# Stepwise redesign of a nanobody against acyl carrier protein

The target was the acyl carrier protein of *Thermoflexibacter ruber*.

Target sequence: MEQILKEFQKVLTQNFFVKPDAVGYTKSFYEDLKLSESEFVAMIAHTENAFHIQIADNEIPKIRRVRDIVKYINQSQMQ

Starting nanobody, numbered sequentially along the chain: QVQLVESGGGSVQAGGSLRLSCAASGQTSSLAVIGWFRQAPGKEREGVAALYLDDGSTYYADSVKGRFTVSLDNAKNTVYLQMNSLKPEDTALYYCAAGPKYVPRTRRDSSNFYWGQGTQVTVSA

The two are predicted to dock like this:
Amino acid sequence: MEQILKEFQKVLTQNFFVKPDAVGYTKSFYEDLKLSESEFVAMIAHTENAFHIQIADNEIPKIRRVRDIVKYINQSQMQ
Amino acid sequence: QVQLVESGGGSVQAGGSLRLSCAASGQTSSLAVIGWFRQAPGKEREGVAALYLDDGSTYYADSVKGRFTVSLDNAKNTVYLQMNSLKPEDTALYYCAAGPKYVPRTRRDSSNFYWGQGTQVTVSA
């Protein structure tokens, strides 16, 4: 969980210059991290590539905060 | 509204140095971050270095740490990227990019970054 968060922070910083210390579990992508809708979609794609996972289309609307995507990554990697 | 104008690209031999400049104009007080992306042929665009305007902290991609330095001249509203010990793999189109403090409500469906036109850096072996 902590290692997944650190790796996810790299995705946000490398691709959107989100400050590393601004990325916390409770932060929302739109309200706190201030991603546009197009940047959010790009973030999903970068995350899939970085972690070698696929996020189902029906799960994407449920991803609102950093904890949501970290939980999904963790569950996908435990398989 | 912010305009970004890059300069300083060119060709150098491996081991050489270049300094890129990004002059920012317009409502620059609305910016939270200024930095550099690069895109090599056949690769995805990647962030290289950034300067965060609230506290002056920096970000560097692992591939450039220790070789590249980003800095700001407040008087000229210009961000520099000093590139030392250049390698052929640093060859790319380099873009200055700036992110605003606030996401404009009318631009929810587009990128929030301002982008320059890009400047080519070519490093020969």
């Amino acid at each position: 969980m902590e290692q997944i968060l650190k790796e996810f922070q790299k995705v946000l910083t490398q691709n959107f210059f989100v400050k590393p210390d601004a990325v916390g579990y409770t932060k929302s992508f739109y309200e706190d991290l201030k991603l546009s809708e197009s940047e959010f979609v790009a973030m999903i794609a970068h995350t899939e590539n970085a972690f070698h996972i696929q996020i189902a289309d029906n799960e994407i609307p449920k991803i609102r905060r950093v904890r949501d995507i970290v939980k999904y990554i963790n569950q996908s990697q435990m398989q | 509204q912010v305009q970004l104008v890059e300069s300083g690209g060119g060709s150098v031999q491996a081991g050489g140095s270049l300094r890129l400049s990004c002059a920012a104009s317009g409502q620059t007080s609305s910016l939270a971050v200024i930095g550099w992306f690069r895109q090599a042929p056949g690769k995805e665009r990647e962030g290289v270095a950034a300067l965060y305007l609230d506290d002056g902290s920096t970000y560097y991609a692992d591939s450039v740490k220790g070789r590249f330095t980003v800095s700001l001249d407040n008087a000229k509203n210009t961000v520099y990227l000093q590139m030392n010990s250049l390698k052929p793999e640093d060859t790319a189109l380099y873009y200055c990019a700036a992110g605003p403090k606030y996401v404009p409500r009318t631009r929810r469906d587009s990128s929030n970054f301002y982008w320059g036109q890009g400047t080519q850096v070519t490093v020969s072996a």

All structures and binding changes described here were computed, not measured.

## Trial 1: Y52F + S110G

The binder lost hydroxyl groups at Y52 in CDR2 and S110 in CDR3. Their original contacts were unknown, since the starting design could not be placed reliably on the target. The variant was predicted to bind more weakly, and the start remained the running best. Its placement was also uncertain, so no contacts explained the result.

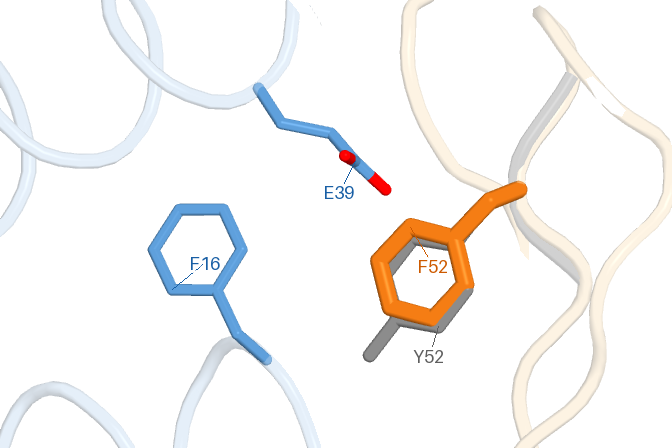
Y52F near target F16 and E39, with the old binder laid onto the new pose (old side chain gray, new orange, target residues blue). Here and below, any dashes link polar atoms that lie close in one sampled model; a bond that most other predictions lack is treated as absent in the text.

## Trial 2: G99R + S110A

Both replacements fell in the binder's CDR3, where G99 and S110 had no assignable partners. The modelled interface improved greatly, making this the running best.

R99 formed a salt bridge with target E39 and a hydrogen bond to the backbone of target K34, while A110 only grazed target S38. The long, positive arginine plausibly anchored the loop, although its effect was not isolated.

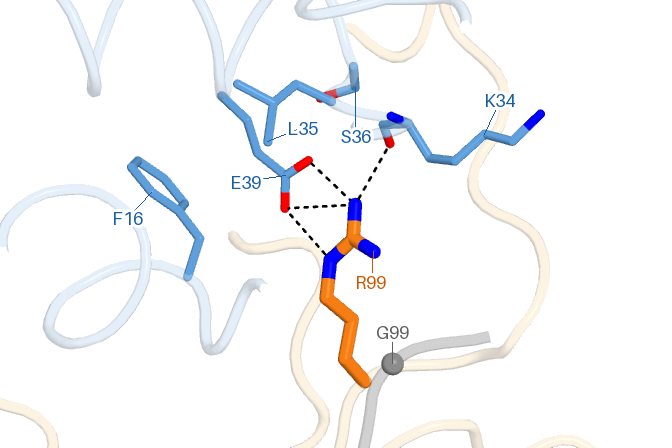
G99R beside target F16, K34, L35, S36 and E39.

## Trial 3: R107P + F113Y

In CDR3, binder R107 made a backbone hydrogen bond to target S38, and F113 rested against target F16 and F17. Predicted binding weakened, and the pair was dropped.

P107 merely brushed target E37, and Y113 traded packing for a hydrogen bond to the F16 backbone. Proline's missing amide hydrogen or a hydroxyl beside the aromatic patch could have been responsible.

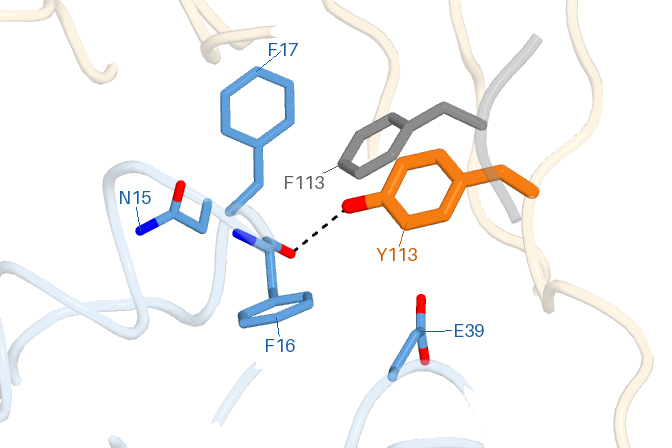
F113Y beside target N15, F16, F17 and E39.

## Trial 4: D109T + N112Y

Binder D109 in CDR3 lightly touched target S38, whereas N112 hydrogen-bonded to target S36 and E39 and packed against the latter. The modelled interface deteriorated sharply, leaving the running best unchanged.

No reliable pose remained. Tyrosine may have been too bulky for the polar site that asparagine had occupied.

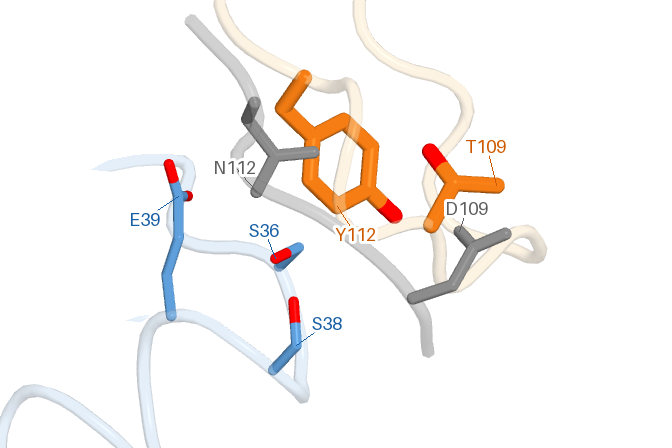
N112Y and D109T laid onto the earlier pose, near target S36, S38 and E39.

## Trial 5: V33A + V103P

Binder V33 in CDR1 lay against target F17, and V103 in CDR3 scarcely reached target S36. This variant was predicted to bind more tightly and became the running best.

A33 kept the F17 contact, and P103 settled against target K34. Binder Y52 gained packing with target P20, and R99 with target F16, whose backbone it also hydrogen-bonded, though N112 lost its bond to S36. A smaller side chain or a stiffer loop may have allowed a closer fit.

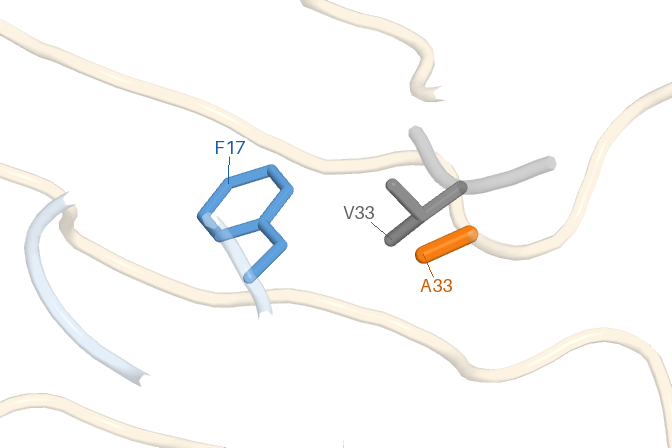
V33A beside target F17.

## Trial 6: Y52E + A110S

Binder Y52 lay along target F17, V18, K19 and P20 and hydrogen-bonded to the F17 backbone. The backbone of binder A110 bonded to target S38. Much weaker binding was predicted, and neither replacement was kept.

The variant could not be positioned with confidence. Charged glutamate was probably a poor substitute for a broad ring against this partly hydrophobic stretch.

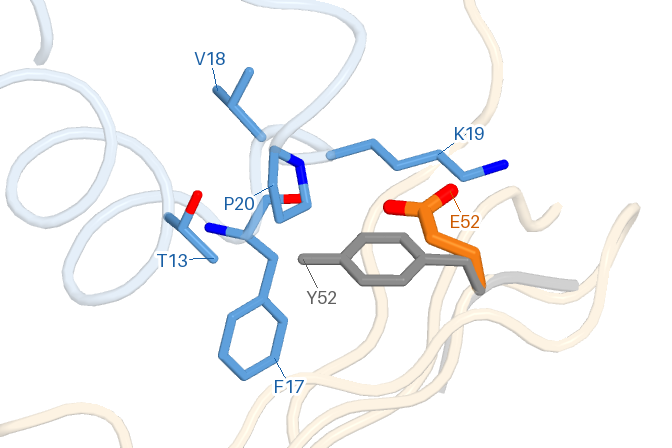
Y52E laid onto the earlier pose, near target T13, F17, V18, K19 and P20.

## Trial 7: A50L + N112L

Binder A50 in CDR2 packed against target F17, while N112 hydrogen-bonded to target E39 and the K34 backbone. The pair was rejected after the modelled interface deteriorated severely.

No dependable pose emerged. Leucine may have crowded F17 from position 50, and at 112 its side chain could offer no hydrogen bonds.

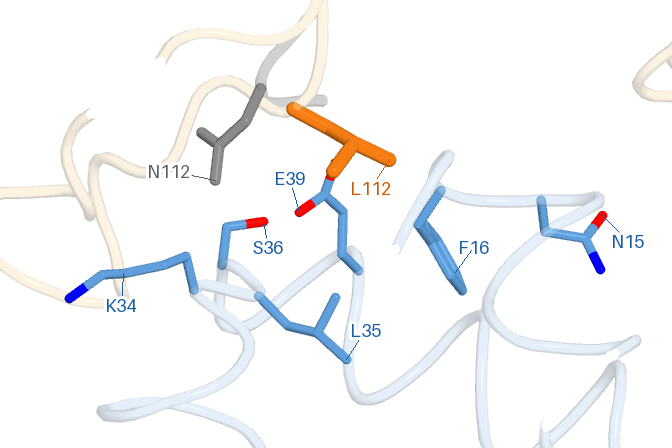
N112L laid onto the earlier pose, near target N15, F16, K34, L35, S36 and E39.

## Trial 8: Y52G + R99S

Binder Y52 covered target F17 through P20, and R99 linked target F16, K34 and E39. The variant was predicted to bind far more weakly, so the running best stood.

The binder adopted a different pose, in which G52 had no stable partner and S99 only grazed E39. Shortening both side chains probably removed too much support for the earlier arrangement.

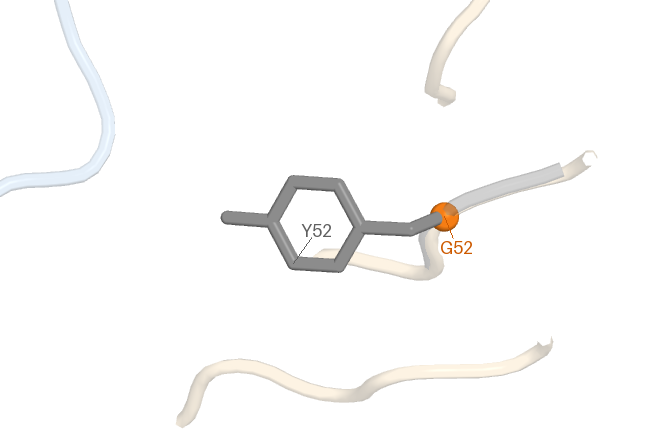
Y52G with the old binder laid onto the new pose and no target residue close enough to draw.

## Trial 9: P104I + F113L

In the binder's CDR3, P104 had no consistent target contact, while F113 packed against target F16 and F17. Predicted binding was essentially unchanged, and the running best was retained.

I104 likewise found no partner, and L113 only skimmed target N15 and F16. Several other contacts were lost, but new packing of binder R99 on target F17 and binder Y102 on target K34 may have compensated.

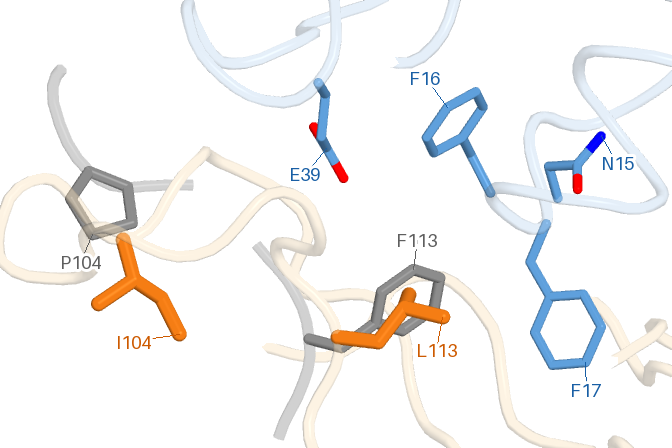
F113L and P104I with target N15, F16, F17 and E39.

## Trial 10: A110S + F113M

Binder A110 made a backbone hydrogen bond to target S38, and F113 sat against target F16 and F17. The modelled interface improved, and both replacements were carried forward.

S110 touched target S36, S38 and E39 only lightly, while M113 preserved the packing on both phenylalanines. Binder P104 now rested on target L35 and S36, although A33, Y52 and R99 each lost a packing contact. Flexible, hydrophobic methionine may have let CDR3 settle differently, but serine could also have contributed.

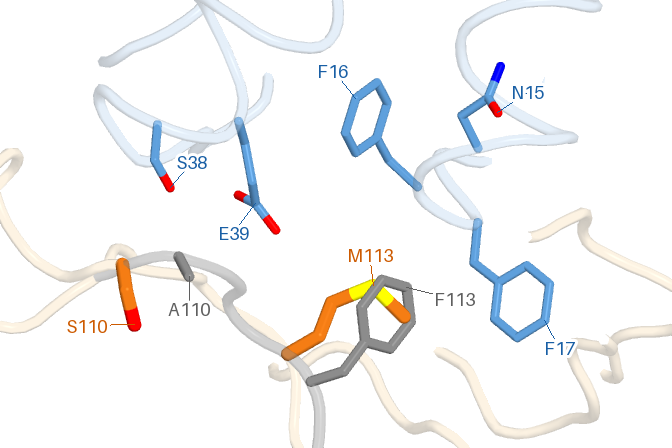
F113M and A110S with target N15, F16, F17, S38 and E39.

## Trial 11: D54Y + P103V

Binder D54 in CDR2 formed a salt bridge with target K19, and P103 leaned on target K34. Predicted binding fell steeply, and the pair was discarded.

Y54 had no lasting contact, V103 hardly reached K34, and binder P104 and R107 lost packing. Removing a charge pair and loosening CDR3 probably outweighed the contacts that binder N112 gained with target E39.

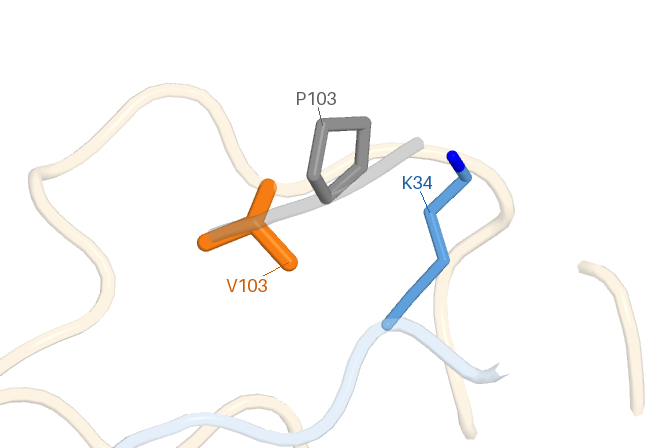
P103V beside target K34.

## Trial 12: Y52G + Y59F

In CDR2, binder Y52 contacted target F17, V18 and K19, and Y59 packed against target T13 and Q14. The modelled interface deteriorated greatly, and the running best stayed.

In the altered pose, G52 made no steady contact and F59 took over F17, V18 and K19. That ring apparently could not do the work of two tyrosines.

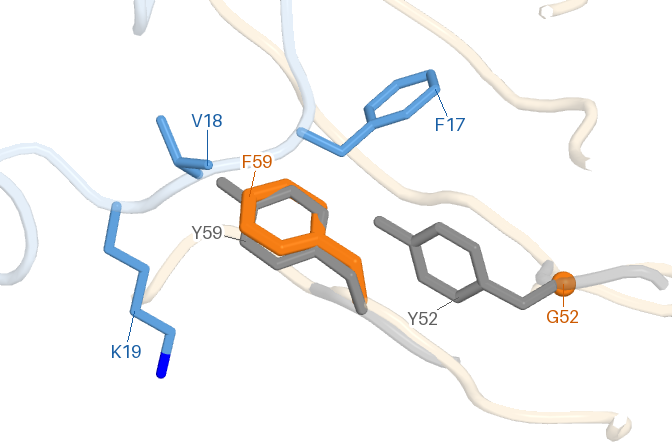
Y59F and Y52G near target F17, V18 and K19, with the old binder laid onto the new pose.

## Trial 13: Y52I + R99G

Binder Y52 hydrogen-bonded to the target backbone at F17, and R99 did so at F16 and K34 while pairing with target E39. Predicted to bind much more weakly, the variant was set aside.

It had no trustworthy pose, plausibly because neither new side chain could supply those polar interactions.

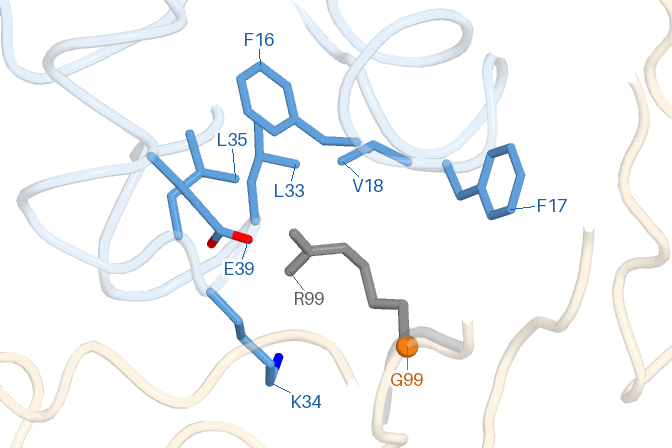
R99G laid onto the earlier pose, near target F16, F17, V18, L33, K34, L35 and E39.

## Trial 14: Y59L + R107N

Binder Y59 rested on target T13 and Q14. Binder R107 packed against target Y30 and E37, sharing a backbone hydrogen bond with E37. The modelled interface deteriorated, and neither replacement was adopted.

L59 contacted target T13 and P20, N107 had no stable partner, and binder Y52 lost its hydrogen bond. Asparagine was perhaps too short to reproduce arginine's packing.

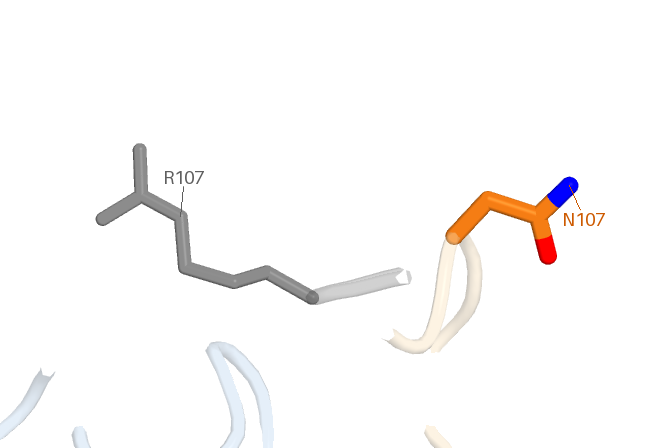
R107N with the old binder laid onto the new pose and no target residue within drawing range.

## Trial 15: I34T + S110A

Binder I34 in CDR1 grazed target F17, and S110 brushed target S36, S38 and E39. Weaker binding was predicted, leaving the running best in place.

T34 still grazed F17, and A110 made backbone hydrogen bonds to S36 and S38. However, binder P104 lost its packing and R107 left target Y30, which may have cost more. Threonine might also have disturbed the binder's own hydrophobic packing.

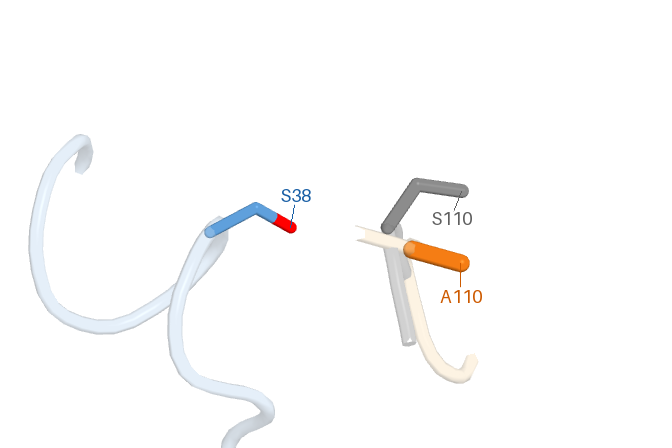
S110A beside target S38.

## Trial 16: D54T + R108H

Binder D54 paired with target K19, while R108 in CDR3 just reached target E37. The variant was predicted to bind more weakly and was not kept.

T54 made only slight contact with K19, as did H108 with target S36 and E37. The lost salt bridge was a likely cause, together with binder D55 approaching the similarly charged target D21.

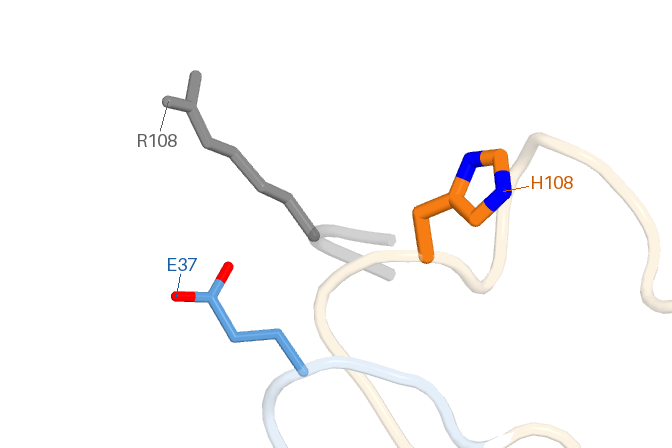
R108H beside target E37.

## The final design: V33A + G99R + V103P + F113M

The overall best came from trial 10, with position 110 back at its original serine. It was predicted to bind far more tightly than the start, with moderate confidence in the modelled interface.

Final sequence: QVQLVESGGGSVQAGGSLRLSCAASGQTSSLAAIGWFRQAPGKEREGVAALYLDDGSTYYADSVKGRFTVSLDNAKNTVYLQMNSLKPEDTALYYCAARPKYPPRTRRDSSNMYWGQGTQVTVSA

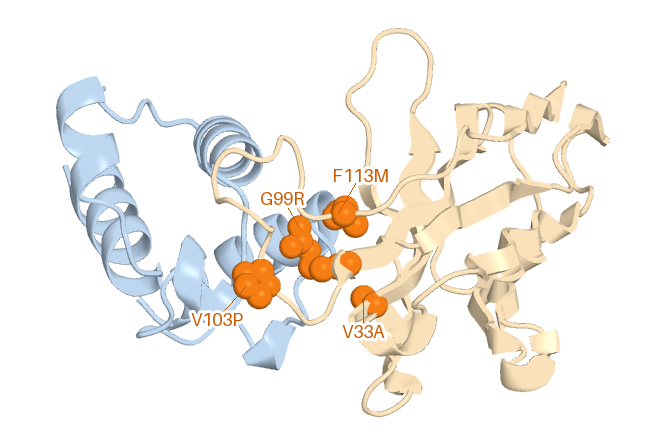
The final complex, with the target pale blue, the binder pale orange and side chains differing from the start as orange spheres.

## What this target wants from a binder

Because replacements came in pairs, individual preferences remained inferences. The predictions favored hydrophobic cover for target F16 and F17, supplied by binder F37, A50 and M113, and a tyrosine at 52 that both packed and hydrogen-bonded. Binder Y59 extended this surface to target T13 and Q14. Position 113 also tolerated phenylalanine or leucine, whereas the tyrosine variant fared worse.

Around this patch, the predictions favored complementary polar groups: binder R99 and a compact N112 toward target E39 and the K34 backbone, and acidic binder D54 and D55 toward target K19. In CDR3, prolines at 103 and 104 and a long arginine at 107 added packing.

The predictions argued against replacing Y52, shortening R99 or R107, neutralizing D54, or placing bulky residues at 50 and 112. Added hydrogen bonds did not guarantee a better modelled interface when packing was lost alongside them.